# Reading a nanobody's interface with a DUF5678 domain, mutant by mutant

The surface covered by this nanobody runs across helices, strands and loops of a DUF5678 domain-containing protein from a Methanosarcinales archaeon. It mixes aromatic and aliphatic side chains with charged ones. None of these binders has been made or assayed, and every structure and binding effect is a prediction.

Target sequence: MNDLEWFKEHLAQLREKYASKLVAILNGEIIAVGDDLEEVARIIERKKRAGEIKGTPYTGRVGDDIAAVHIPSVYV

Starting nanobody: QVQLQESGGGLVQAGGSLRLSCAASGTFLSLSLRGWYRQAPGKEREFVATIRRSGITKYADSVKGRFTISRDNAKNTVYLQMNSLKPEDTAVYYCAVLFPTTDDDDDAVDYWGQGTQVTVSS

The predicted pose of the binder on its target:
């Protein structure tokens, strides 16, 4: 299950804990929470530099249309 | 809700070892991290270790190199292997379920276990 599918599957629980927040998901884990994209991106970048995470997270806003808030991953 | 059950505490001589276990059940576990905290008499509860579902760990400096946190995701159980125990490690040990916050360096504990006593004699 990819991280977008994980986000959708857990959206009810996310709404209870993280209403109106952006959450970044990597391998079925919440690795960042923030109020805006810049805050979440900063946390993700810090964790990548520190070696705490590997790969590209999915970021979604809890309670909004998923397509409208998606942070594009790097495509190669 | 979340229920946590610790086991494995007891009395041990300095230099000895103990292994704590914490079984978890309930909702929200897939959103969470697991951890261990401890509270000595007259002190505030303090961080010991956390582990993510991925296996990435974090330790308090006072236990680094002596304690190892691990998890079995299939059993929803976390362990704390405590080696080279010192009298200063004497405390009630609590397992915890934590959820990430908007503060990059800080996760909040939402659920605590009942605690298990660890006593290290000299």
């Amino acid at each position: 299950m990819n991280d977008l599918e994980w986000f959708k599957e857990h959206l009810a629980q996310l709404r209870e804990k993280y209403a109106s927040k952006l959450v970044a998901i990597l391998n079925g884990e919440i690795i960042a929470v923030g109020d805006d994209l810049e805050e979440v991106a900063r946390i993700i970048e810090r964790k990548k530099r520190a070696g705490e995470i590997k790969g590209t997270p999915y970021t979604g806003r809890v309670g909004d249309d998923i397509a409208a808030v998606h942070i594009p991953s790097v495509y190669v | 809700q979340v229920q946590l059950q610790e086991s494995g505490g007891g009395l041990v001589q300095a230099g000895g070892s103990l292994r704590l276990s914490c079984a978890a059940s309930g909702t929200f576990l897939s959103l969470s991290l697991r951890g261990w905290y401890r509270q000595a008499p007259g002190k505030e509860r303090e961080f010991v270790a956390t582990i993510r579902r991925s296996g990435i760990t974090k330790y308090a400096d006072s236990v680094k190199g002596r304690f190892t946190i691990s998890r079995d995701n299939a059993k929803n159980t976390v362990y704390l292997q405590m080696n080279s125990l010192k009298p200063e490690d004497t405390a009630v040990y609590y397992c915890a379920v934590l959820f990430p916050t908007t503060d990059d360096d800080d996760d909040a504990v939402d659920y605590w276990g009942q605690g298990t006593q660890v006593t290290v004699s000299s």

Numbering is sequential along each chain, with no antibody scheme. At the start, the binder's CDR1 lies against target W6, H10 and Q13, and CDR2 meets target E29. CDR3 stretches from target K17 and Y18 past V33 to R46. Each mutant is compared with the parent, meaning the best design so far.

## R52K

Can lysine stand in for arginine in CDR2?

Result: Predicted affinity is lower, and the parent stays. Binder R52 packs against target E29, close to the like-charged K47, whereas the lysine mutant cannot be placed with confidence. The charge is unchanged, so arginine's reach or its broad guanidinium group may be what matters.

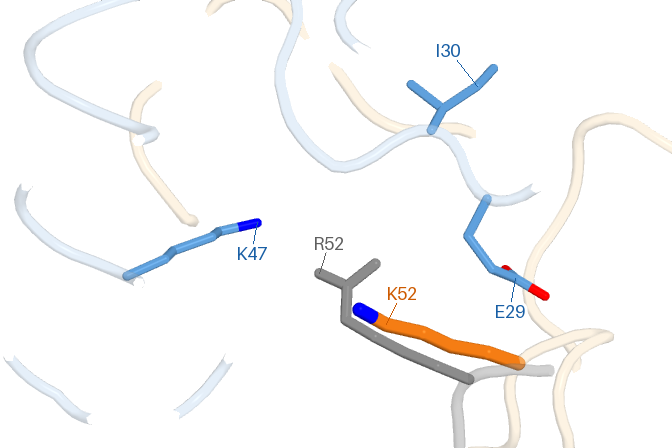
R52K near target E29, I30 and K47, with the old side chain gray, the new one orange and target residues blue, as in all close-ups. Throughout, dashed lines are the polar contacts of just the one model drawn; the description keeps to bonds found in a majority of the models.

## T102V

What happens when valine replaces this CDR3 threonine?

Result: The calculation disfavors T102V, and it is dropped. Binder T102 rests on target K21 and V33, but the mutant has no reliable pose. Valine is similar in shape, with a methyl in place of the hydroxyl, and the contacts do not explain why it fares worse.

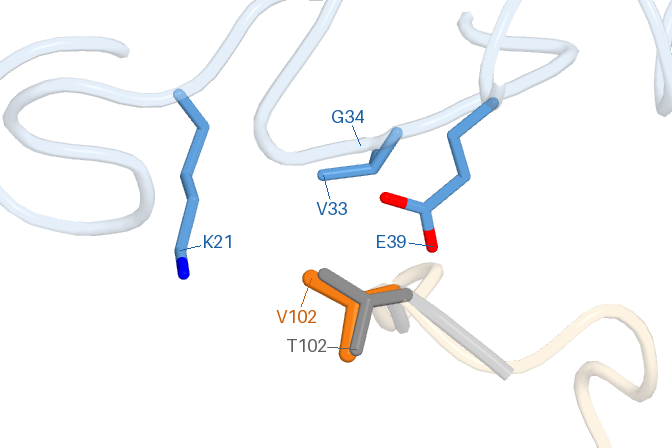
T102V with target K21, V33, G34 and E39.

## T101M and D110W

How does CDR3 take two larger, hydrophobic side chains?

Result: The pair is predicted to destabilize the complex and is not kept. Binder T101 only grazes target V33, while D110 forms a salt bridge with target K17. The mutant's placement is uncertain. Tryptophan cannot make that salt bridge, a plausible cost, though methionine may contribute too.

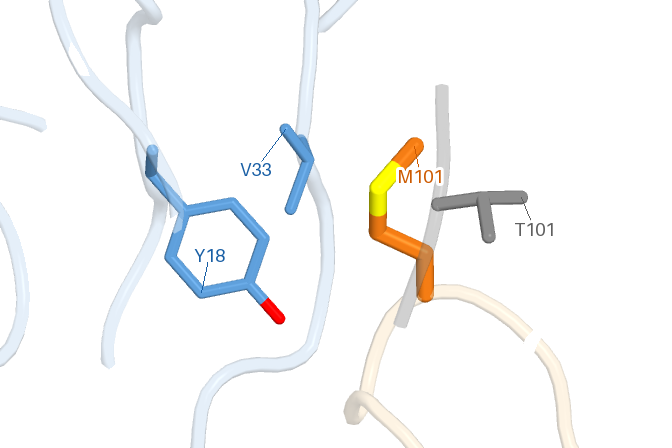
T101M, laid onto the parent's pose, with target Y18 and V33.

## I56H

Does histidine in place of this CDR2 isoleucine make a difference?

Result: Predicted affinity is essentially unchanged, so the parent remains. Neither side chain keeps steady contact with the target, which probably explains why the position is indifferent in this pose.

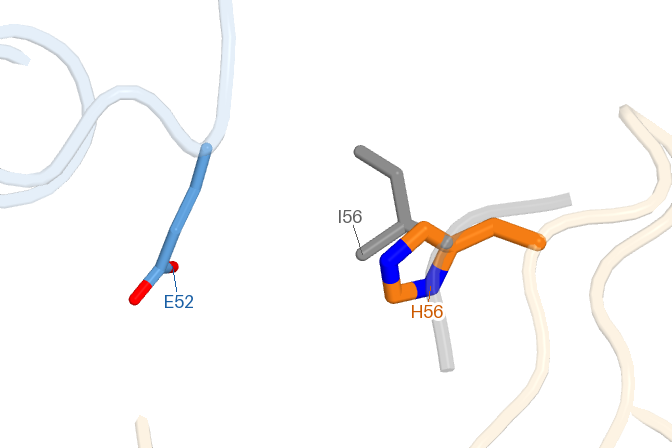
I56H with target E52.

## P100S

What does exchanging a CDR3 proline for serine do?

Result: P100S is disfavored by the calculation and set aside. Binder P100 packs on target I30, and its backbone hydrogen-bonds to target Y18. No dependable pose emerges with serine. The proline ring may supply both a nonpolar surface and a restraint that positions the backbone.

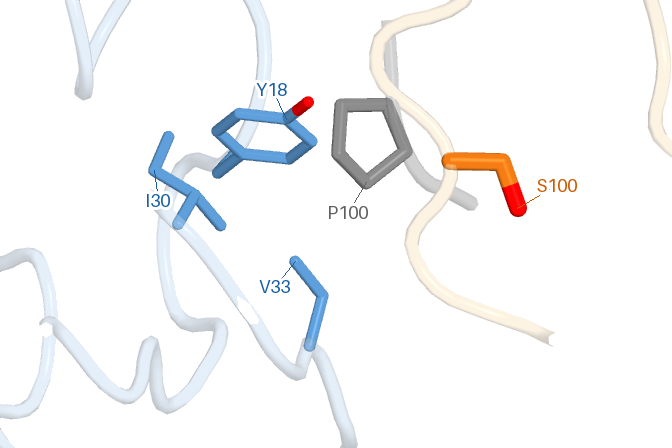
P100S with target Y18, I30 and V33.

## F28I and D104S

How do smaller side chains in CDR1 and CDR3 fare together?

Result: Predicted affinity is higher, and this mutant becomes the parent. The binder shifts on the target. Its F28 lay on target Q13 and E16, whereas I28 lies on H10. Binder D104 packed on target I43 and salt-bridged R46, while S104 has no lasting contact.

In the new pose, binder R52 gains packing on target I53, a salt bridge with E52 and a hydrogen bond to that residue's backbone. Binder L31 leaves target W6 and Q13, and S54 loses its backbone hydrogen bond to target E29. The new contacts may outweigh these losses, but neither mutation can be credited alone.

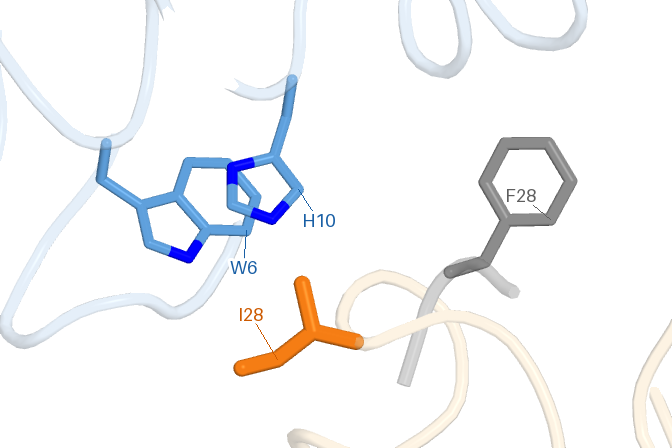
F28I with target W6 and H10, the old binder laid onto the new pose.

## L29I and F99G

What follows from an isomer swap in CDR1 and removal of a ring in CDR3?

Result: The calculation disfavors the combination, and the parent stands. Binder L29 now nestles among target W6, Q13, L14 and I30, and F99 covers target K17 and I30. Neither replacement holds a steady contact.

Binder T101 gains backbone hydrogen bonds with target I31 and V33, and P100 trades its hydrogen bond to target Y18 for packing. Binder T102 leaves target K21. The new backbone pairing apparently cannot make up for the lost hydrophobic contact.

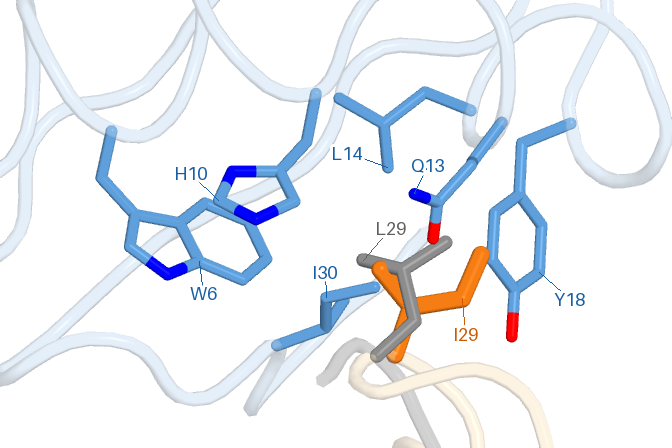
L29I with target W6, H10, Q13, L14, Y18 and I30.

## I56P and D106G

What is the effect of a proline in CDR2 with a glycine in CDR3?

Result: Predicted affinity is much lower, and both are discarded. Since the pose shifted, binder I56 has packed on target E52 and I53, and proline gives this up. Binder S54 gains a hydrogen bond to target E29, but R52 loses its salt bridge with target E52. Position 106 only brushes target R46 either way. The contacts point toward CDR2, though the mutations are not separated.

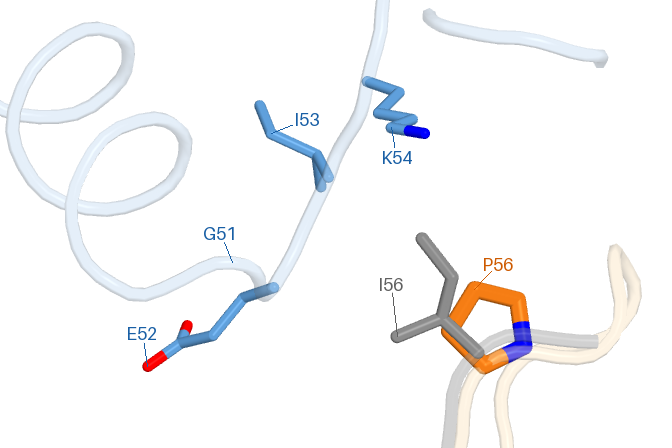
I56P with target G51, E52, I53 and K54.

## I28V and I56R

How does the binder respond to valine in CDR1 and arginine in CDR2?

Result: The pair is predicted to destabilize the complex greatly, so the parent is retained. Binder I28 packs on target H10, and I56 on target E52 and I53. The mutant has no trustworthy pose. Valine shortens one nonpolar contact and arginine brings charge to the other, and either could be responsible.

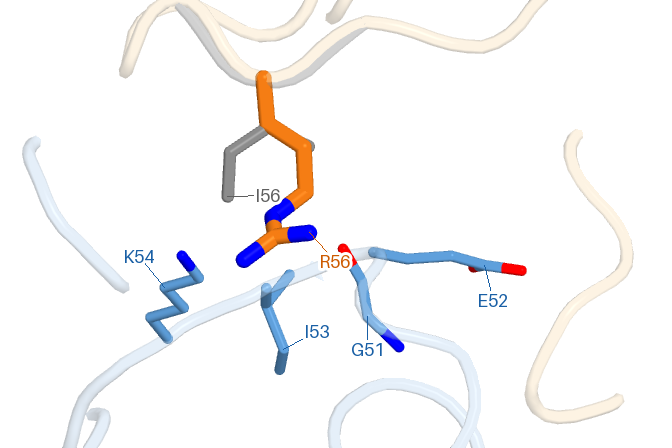
I56R, laid onto the parent's pose, with target G51, E52, I53 and K54.

## P100A

What about alanine at binder position 100?

Result: The calculation strongly disfavors P100A, and proline stays. In this parent, P100 lies along target I30, I31, A32 and V33, with its backbone hydrogen-bonded to Y18. Alanine leaves the pose unresolved. Small polar and small nonpolar replacements have now both fared worse, suggesting that the ring itself matters.

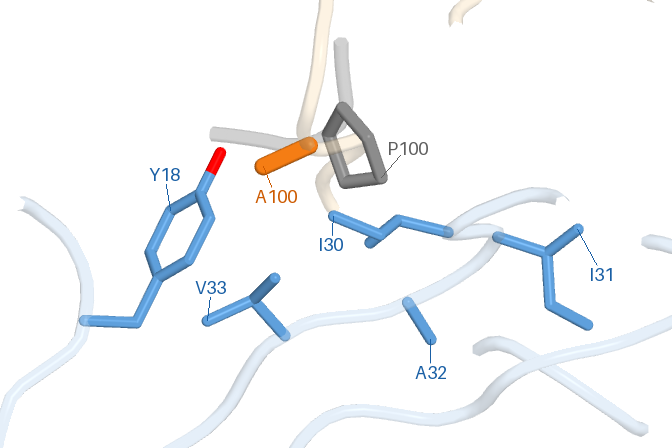
P100A with target Y18, I30, I31, A32 and V33.

## L29F and R52H

What do aromatic rings at these CDR1 and CDR2 positions do?

Result: Predicted affinity falls sharply, and neither is carried forward. Binder L29 sits against target W6, Q13, L14 and I30, while R52 salt-bridges target E29 and E52 and packs on I53. The mutant cannot be confidently positioned. Histidine, shorter and mostly neutral, is unlikely to span both glutamates, and phenylalanine may crowd the leucine's site.

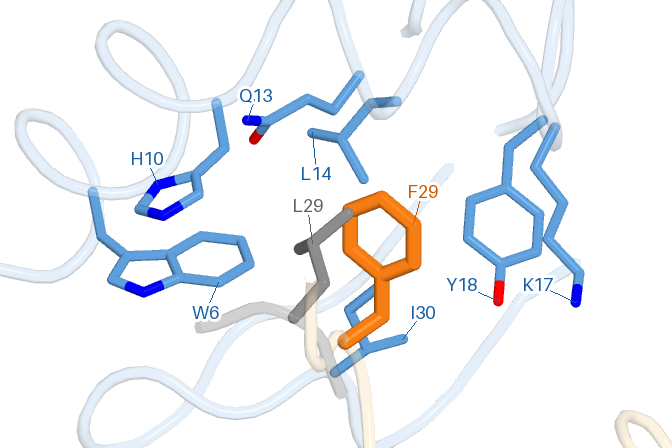
L29F with target W6, H10, Q13, L14, K17, Y18 and I30.

## D103G

What happens when this CDR3 aspartate becomes glycine?

Result: D103G is predicted to stabilize the complex, giving a new parent. The aspartate has no steady partner, but the glycine's backbone hydrogen-bonds to that of target V33. Glycine's flexibility probably lets the loop approach the strand, and removing a negative charge near target E39 may help.

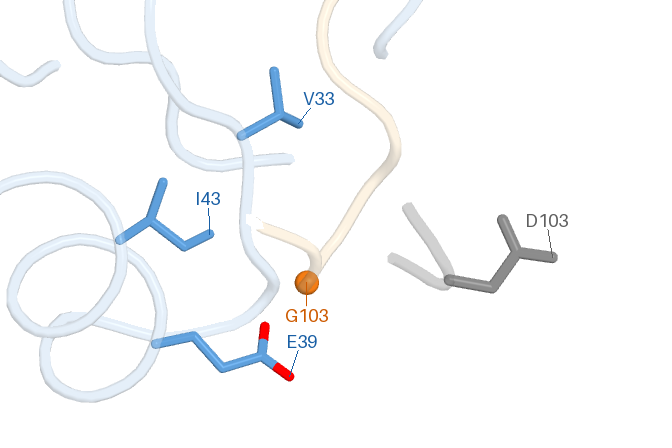
D103G with target V33, E39 and I43, the old binder laid onto the new pose.

## T27V

How does a threonine-to-valine swap play out in CDR1?

Result: Predicted affinity is lower, so threonine is kept. Binder T27 lightly touches target H10 and Q13, and valine has no steady contact. Binder L31 also loses its packing on target I30, hinting that position 27 influences how the rest of the loop sits.

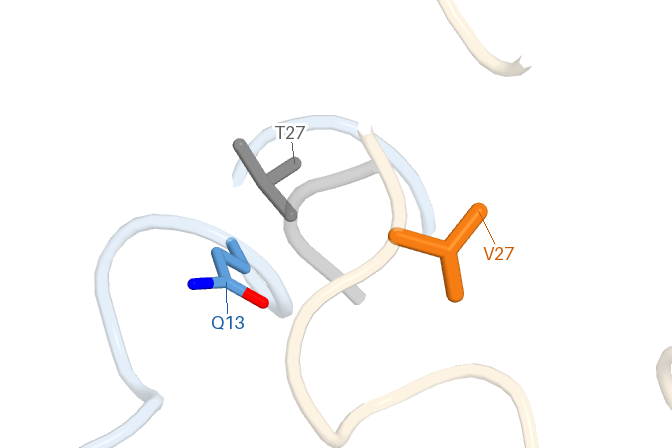
T27V with target Q13.

## S30R and D105N

What comes of adding a positive charge in CDR1 and removing a negative one in CDR3?

Result: The calculation favors this mutant, which takes over as parent. Binder S30 hydrogen-bonded to target H10, whereas R30 just skims target G28. Binder N105 keeps the aspartate's packing on target R46 without the salt bridge. Elsewhere, binder T27 settles on target Q13, and D107 comes near the like-charged target E52. These contacts do not readily explain the gain, and neither mutation is isolated.

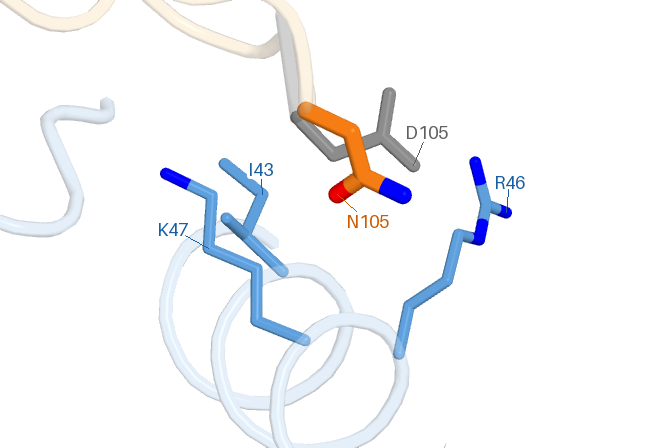
D105N with target I43, R46 and K47.

## T102G and G103D

What if the CDR3 glycine moves back one place and aspartate returns?

Result: Predicted affinity is far lower, and the parent is unchanged. Binder T102 packs on target K21 and V33, while G102 has only glancing contact with V33 and E39. Binder D103 loses the backbone bond to target V33 and grazes the like-charged E39. This agrees with the earlier preference for G103, though lost packing at 102 may add to the cost.

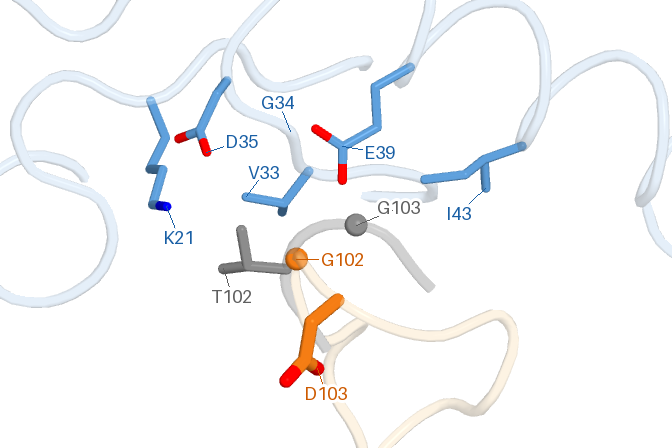
T102G and G103D with target K21, V33, G34, D35, E39 and I43.

## T102P and N105G

How does CDR3 respond to one stiffer residue and one more flexible?

Result: Together they are predicted to stabilize the complex, and both pass into the new parent. Binder P102 keeps the threonine's contact with target V33 and exchanges K21 for Y18. Where N105 packed on target R46, G105 makes a backbone hydrogen bond to K47.

Binder S104 gains a backbone hydrogen bond to target R46 and D106 gains a salt bridge with it, while P100 leaves target V33. Since valine at 102 was disfavored, hydrophobicity alone is an unlikely explanation. The pair may instead reshape the loop to fit the helix.

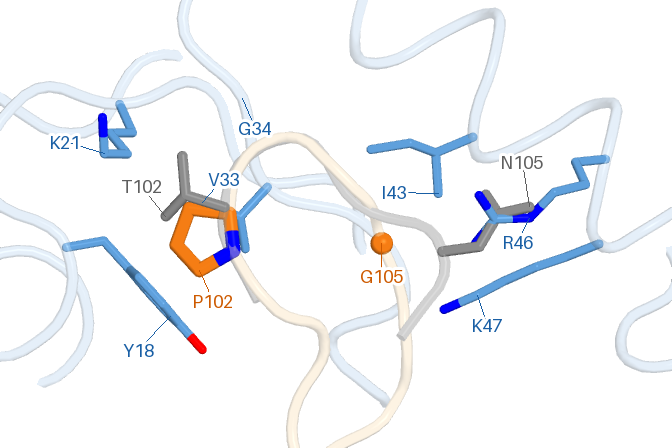
T102P and N105G with target Y18, K21, V33, G34, I43, R46 and K47.

## F99W and G105P

What do tryptophan and another proline bring to CDR3?

Result: The calculation strongly disfavors them, and the parent holds. Binder W99 keeps the phenylalanine's contacts with target K17 and I30 and adds Y18, to which binder P100 regains a backbone hydrogen bond. However, P105 packs on target R46 in place of glycine's bond to K47, and binder S104 and D106 lose their bonds to R46. Proline may block the loop shape these need, but tryptophan is not tested alone.

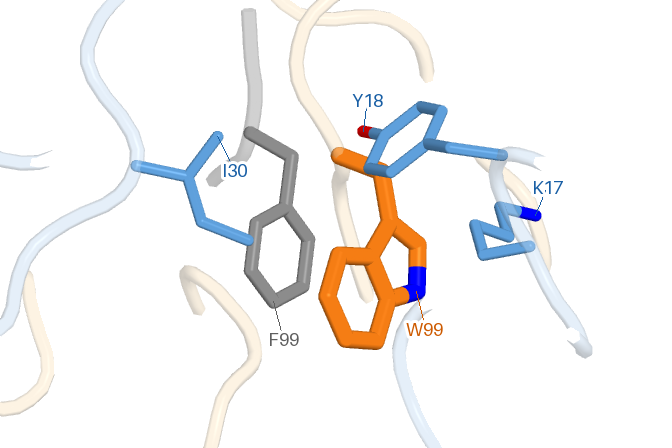
F99W with target K17, Y18 and I30.

## The final design and what the target wants

The best design carries F28I, S30R, T102P, D103G, D104S and D105G, the last by way of asparagine. Its predicted affinity is much higher than at the start, and its interface is confidently modelled.

Final nanobody: QVQLQESGGGLVQAGGSLRLSCAASGTILRLSLRGWYRQAPGKEREFVATIRRSGITKYADSVKGRFTISRDNAKNTVYLQMNSLKPEDTAVYYCAVLFPTPGSGDDAVDYWGQGTQVTVSS

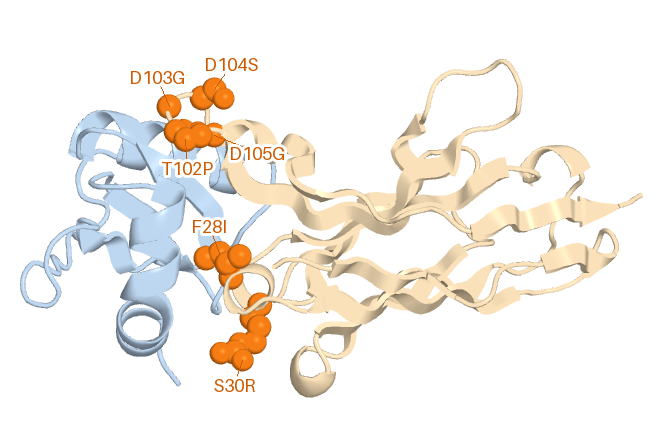
The final complex, with the target pale blue, the binder pale orange and side chains that differ from the start as orange spheres.

The predictions favor nonpolar cover over target I30 and its neighbors, supplied by binder L31, F99 and P100, with P102 on target Y18 and V33. In CDR1, binder T27 and I28 rest on target Q13. In CDR2, they favor R52 spanning target E29 and E52, with I56 against target I53 and R53 reaching target W6 and the N27 loop.

CDR3 does best with glycines at 103 and 105, where its backbone bonds to target V33 and K47. Binder D106, D107 and D110 pair with target R46, K47 and K17, respectively. Acidic residues seem useful where they find a partner, although those at 104 and 105 prove dispensable.

The calculations argue against replacing binder R52 or P100, restoring aspartate at 103, or swapping T27 or T102 for valine. Replacing L29, putting proline or arginine at 56, and putting proline at 105 also look unfavorable, with less certainty because each comes paired with another mutation.